Designing a minibinder against a cytoplasmic protein from Gammaproteobacteria

Target sequence: MNQQELLEAINQTMPFGKYKGRKLLDLPEPYLVWFHRQGFPDSKLGRQLALMYEVKLNGLEGMLRQGLKD

Starting binder sequence: SDKKMLKVLKKAAKIAEEKASPEDKKAFKPFFKAVKKFEKGEITAIEALKALRKAVKKAPHGEAVLGMMEIKAAEDGGVNLDKQLEEAENQ

Modelled complex:
Amino acid sequence: MNQQELLEAINQTMPFGKYKGRKLLDLPEPYLVWFHRQGFPDSKLGRQLALMYEVKLNGLEGMLRQGLKD
Amino acid sequence: SDKKMLKVLKKAAKIAEEKASPEDKKAFKPFFKAVKKFEKGEITAIEALKALRKAVKKAPHGEAVLGMMEIKAAEDGGVNLDKQLEEAENQ
């Protein structure tokens, strides 16, 4: 995974549903966990959700957000 | 069209039947029946969409299940299922 793909995923918003317009990193953990258990969709958005799942569940969210401000 | 909408709703039902937990799936059973009735011409697409919304509200993880349905509808079929649900609620 290159840095550009990570930046794209961080800036991606949910395009529909209850969380429409919310950054993927701001989606509720249980929502992302559900996708992880069932398998993320085989699509660009699905891969972005998978990446944000890993960021949130490995405790990297704060470090990542601070790095982007720099 | 009803034919395009039927294809989308059948895929959505398949996602819930295959991916949802037993408790979520229980909440979606009226939606599964509604899709079959819609296919037979017994109810409208609007009525089937309303059944989907009710199932999503009842299911413990309904918004996540719906999220997967919405992603698939947009990327496989080019249908904005979120917008279709909103329009159905206003009728």

All structures and binding outcomes here are model predictions, not experimental measurements.

Design 1. What does E75Q, in the binder's helix 4, do to binding? Result: It is predicted to be harmless but brings no gain, so the starting design remains the running best. Glu75 hydrogen-bonds to target Ser43, whereas the neutral Gln75 bonds to the backbone of target Asp42. Binder Lys19 also stops packing against target Gln38. Exchanging one polar contact for another appears to be an even trade.

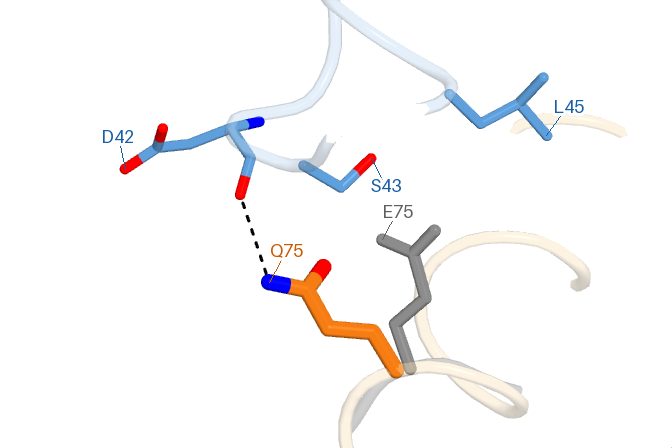
E75Q beside target Asp42, Ser43 and Leu45, with the old side chain gray, the new one orange and target residues blue. Here and below, any dashes link polar atoms that lie close in one sampled model; only those that persist from model to model count as bonds in the text.

Design 2. How does V65M, earlier in helix 4, compare? Result: The design is predicted to bind better and becomes the running best. Both Val65 and Met65 rest against target Trp34. The longer, flexible methionine may fit the broad indole ring more closely, though it gains no new partner.

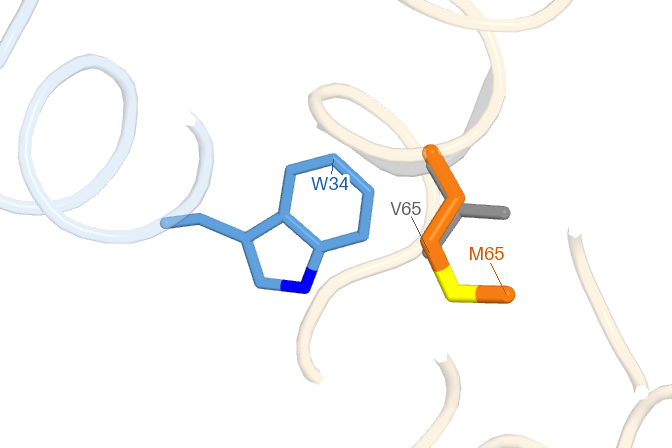
V65M beside target Trp34.

Design 3. What happens with M68V, one helical turn along? Result: Predicted affinity falls sharply, and Met68 stays. This methionine lies against target Trp34, Phe35 and Pro41, while the valine variant cannot be placed on the target with confidence. A short, branched side chain probably fails to reach across this hydrophobic patch.

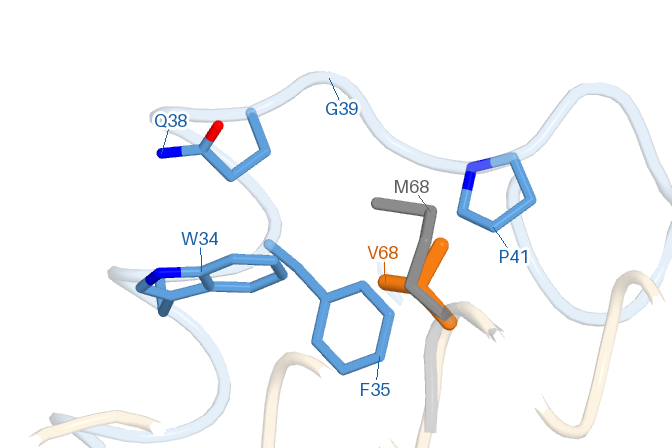
M68V with target Trp34, Phe35, Gln38, Gly39 and Pro41.

Design 4. What is the effect of E63Y, also in helix 4? Result: The substitution is disfavored by the calculation and is dropped. Tyr63 packs against target Lys18, as Glu63 does, but gives up a negative charge that plausibly suits a neighboring lysine. The salt bridge between binder Asp82 and target Lys20 also disappears.

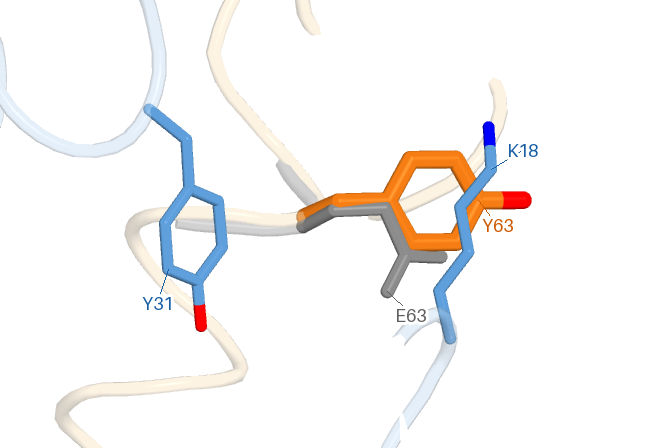
E63Y with target Lys18 and Tyr31.

Design 5. How does the helix 4 pair E70N/E75R fare? Result: It is superior by the score, and both substitutions enter the running best. Asn70 keeps the contact that Glu70 makes with target Phe16. Arg75 leaves target Ser43 and hydrogen-bonds to the backbone of target Asp42. Elsewhere, binder Glu63 gains a hydrogen bond to the backbone of target Lys18, and binder Asp82 loses its salt bridge to target Lys20, so that bridge seems dispensable. Removing a charge beside an aromatic ring could help, as could placing a positive charge near an aspartate, but neither substitution can be credited alone.

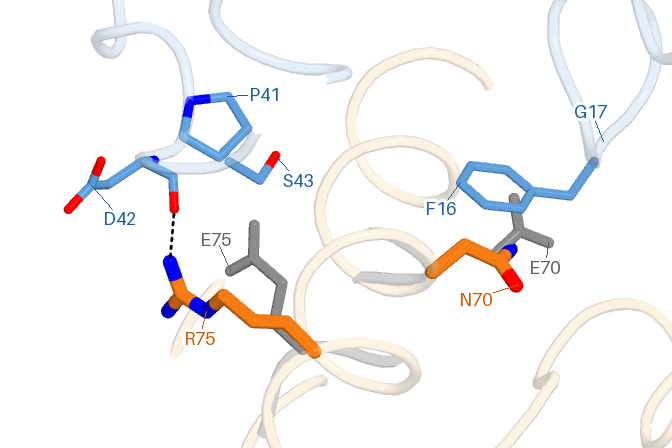
E70N/E75R with target Phe16, Gly17, Pro41, Asp42 and Ser43.

Design 6. What follows from K72L, in the same helix? Result: Predicted affinity rises, and Leu72 is carried forward. Lys72 has no stable contact with the target, while leucine just grazes target Pro41. Binder Glu63 also begins to pack against target Tyr19. A nonpolar side chain may suit the rim of the hydrophobic patch, although so light a contact is only a partial explanation.

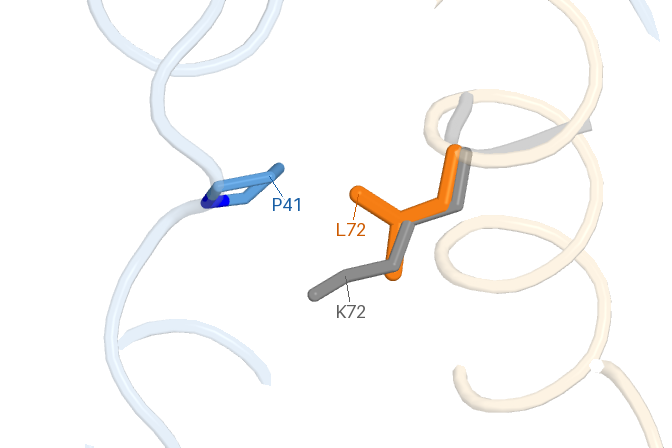
K72L beside target Pro41.

Design 7. What does M65Q/N70T do in helix 4? Result: The design is predicted to bind much worse, leaving the running best unchanged. Met65 and Asn70 lie against target Trp34 and Phe16 respectively, and the variant has no reliable binding arrangement. Glutamine brings a polar group to the tryptophan, and threonine's branching is often awkward in a helix. Either or both could be responsible.

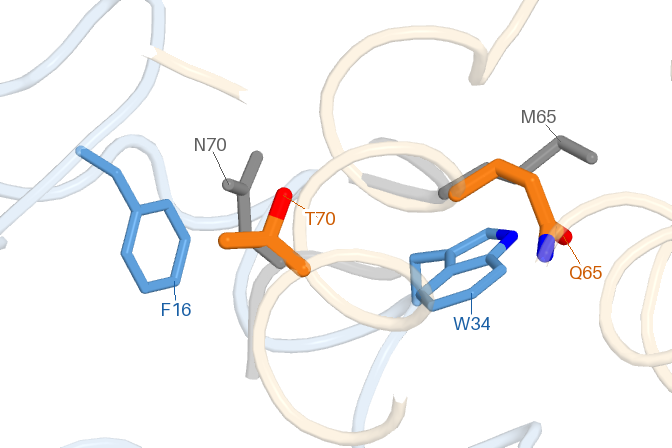
M65Q/N70T with target Phe16 and Trp34.

Design 8. How does E63N/D82E, spanning helices 4 and 5, compare? Result: The calculation strongly disfavors the pair, and it is discarded. Binder Glu63 packs against target Lys18 and Tyr19 and bonds to the Lys18 backbone. Binder Asp82 lies against target Phe16 and bonds to the Gly17 backbone. With one side chain shortened and neutralized and the other lengthened, the model finds no convincing complex. These hydrogen bonds may need precise reach, but the two effects cannot be separated.

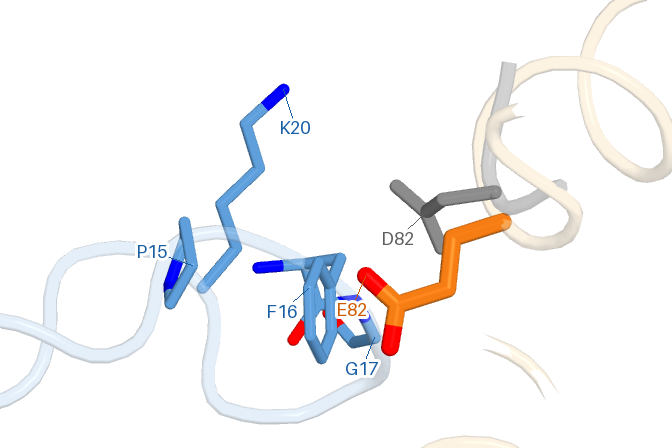
D82E, with the variant laid onto the earlier design's pose, near target Pro15, Phe16, Gly17 and Lys20.

Design 9. What is the effect of I71F, in helix 4? Result: It is predicted to be very harmful, so Ile71 stays. The isoleucine nestles among target Phe16, Phe35, Pro41 and Leu45, and phenylalanine leaves the binder's placement uncertain. Both residues are hydrophobic, which suggests that the problem is shape: a rigid ring is probably too bulky for this pocket.

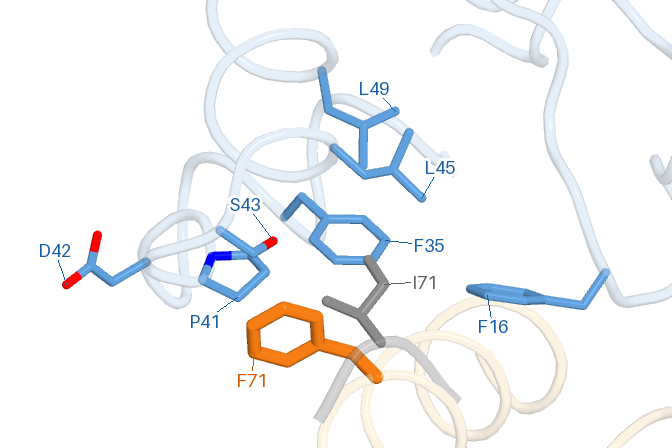
I71F, laid onto the earlier design's pose, with target Phe16, Phe35, Pro41, Asp42, Ser43, Leu45 and Leu49.

Design 10. What happens when N70Q lengthens this helix 4 side chain by one carbon? Result: The design is inferior by the score, and Asn70 is retained. Both amides pack against target Phe16, so the contacts do not explain the difference. The shorter one may simply fit better beside the ring.

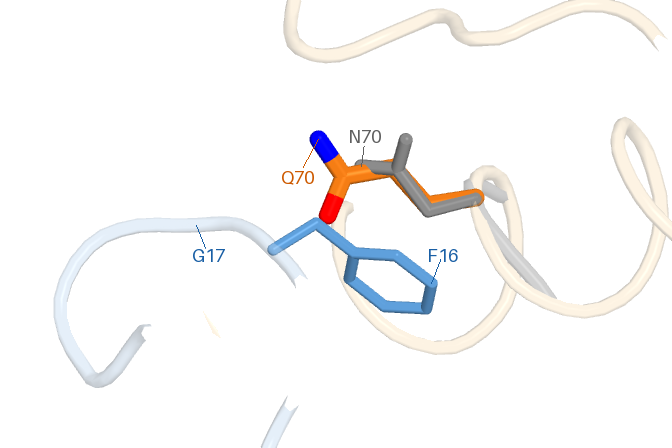
N70Q with target Phe16 and Gly17.

Design 11. What does P60E do in the loop before helix 4? Result: It is predicted to be helpful and joins the running best. Neither proline nor glutamate makes lasting contact with the target, and binder Met68 loses its contact with target Pro41. The contacts therefore do not account for the gain, which might come from a change in the loop's flexibility or charge.

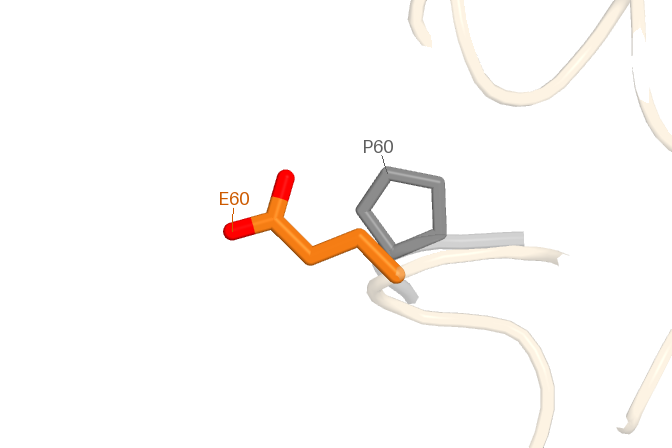
P60E, with no target residue close enough to be drawn.

Design 12. How does N70Y fare in helix 4? Result: Predicted affinity falls steeply, and the substitution is rejected. Asn70 sits against target Phe16, but the tyrosine variant yields no dependable complex. Although aromatic rings can stack, this outcome and that of Gln70 suggest limited room here.

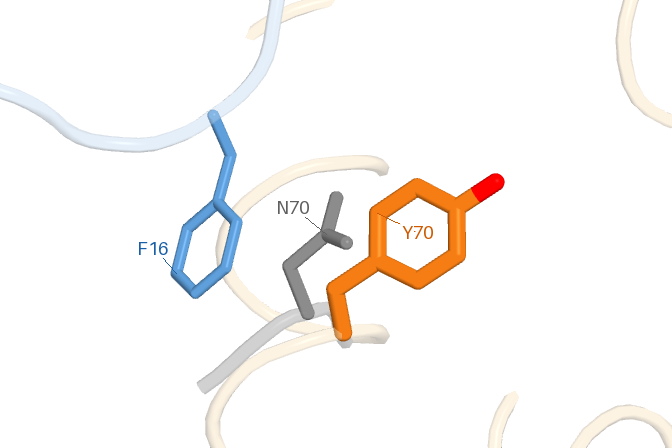
N70Y, laid onto the earlier design's pose, beside target Phe16.

Design 13. What happens when M65V restores the starting residue? Result: Predicted binding is about the same, and the running best keeps Met65. Valine still packs against target Trp34. Binder Met68 and Leu72 now both pack against target Pro41, and binder Asp82 regains its salt bridge to target Lys20. These gains may offset the smaller side chain, and methionine's earlier advantage seems to depend on the surrounding sequence.

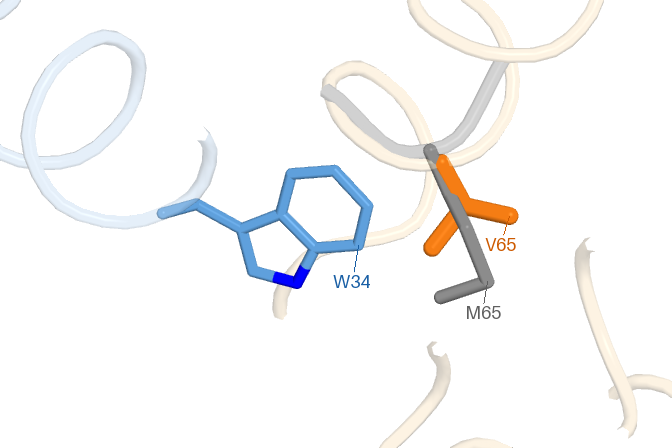
M65V beside target Trp34.

Design 14. What is the effect of G67Q, within helix 4? Result: The design is far inferior by the score, so Gly67 remains. Glycine only brushes target Tyr31 and Phe35, and with glutamine the model cannot settle on a binding position. Having no side chain probably lets the helix approach these rings closely, so a faint contact need not mean spare room.

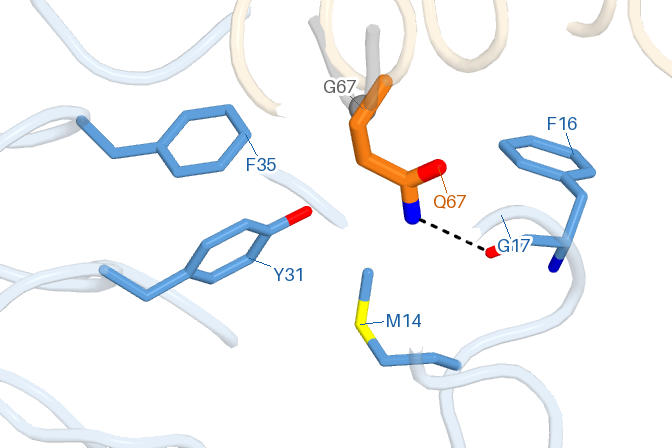
G67Q with target Met14, Phe16, Gly17, Tyr31 and Phe35.

Design 15. How does the helix 4 pair M65E/M68I compare? Result: It is predicted to bind far worse and is not kept. Both methionines lie against target Trp34, with Met68 also reaching target Phe35, and the variant has no trustworthy placement. Glutamate brings a charge to an aromatic surface, while isoleucine branches near the backbone as Val68 does. Both are plausible causes, and neither is tested alone.

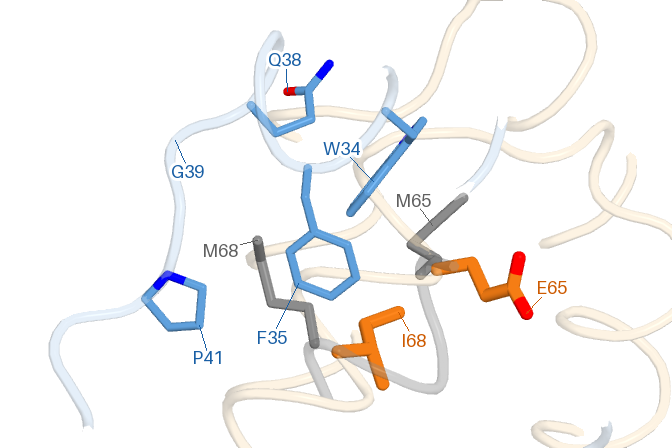
M65E/M68I, laid onto the earlier design's pose, with target Trp34, Phe35, Gln38, Gly39 and Pro41.

Design 16. What does M68V/L72V do in the same helix? Result: The pair is heavily disfavored by the calculation, and the running best stands. Met68 covers target Trp34 and Phe35, and Leu72 lightly touches target Pro41. With two valines, no confident complex emerges. M68V alone causes a large predicted loss in design 3 and could explain this one, leaving the effect of L72V unknown.

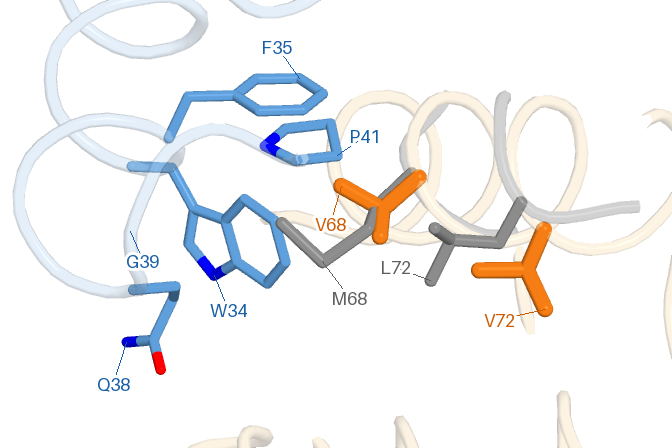
M68V/L72V, laid onto the earlier design's pose, with target Trp34, Phe35, Gln38, Gly39 and Pro41.

The overall best is design 11, which carries P60E/V65M/E70N/K72L/E75R. It is predicted to bind far better than the starting design, and its interface is modelled with confidence.

Final binder sequence: SDKKMLKVLKKAAKIAEEKASPEDKKAFKPFFKAVKKFEKGEITAIEALKALRKAVKKAEHGEAMLGMMNILAARDGGVNLDKQLEEAENQ

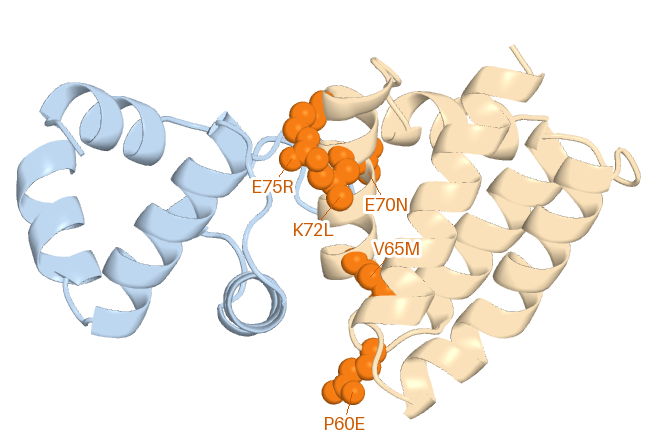
The whole final complex, with the target pale blue, the binder pale orange and side chains that differ from the start as orange spheres.

For this target, the predictions favor a helix fitted closely to the hydrophobic surface around target Phe16, Tyr31, Trp34, Phe35, Pro41 and Leu45. On the binder, they favor isoleucine at 71 for the pocket, long and flexible methionine at 68, glycine at 67 and compact asparagine at 70. Position 65 accepts methionine or valine against target Trp34, a ring also contacted by binder Lys19, His61 and Ala64, none of which is varied here.

Around this core, the predictions favor keeping binder Glu63 and Asp82, which hydrogen-bond to the target backbone at Lys18 and Gly17. They also favor leucine at 72, glutamate at 60 and arginine at 75, the last tested only together with Asn70. They argue against aromatic rings at binder positions 63, 70 and 71, glutamine at 67 or 70, and valine at 68. Polar residues at 65 and isoleucine at 68 are also suspect, though they appear only in paired substitutions.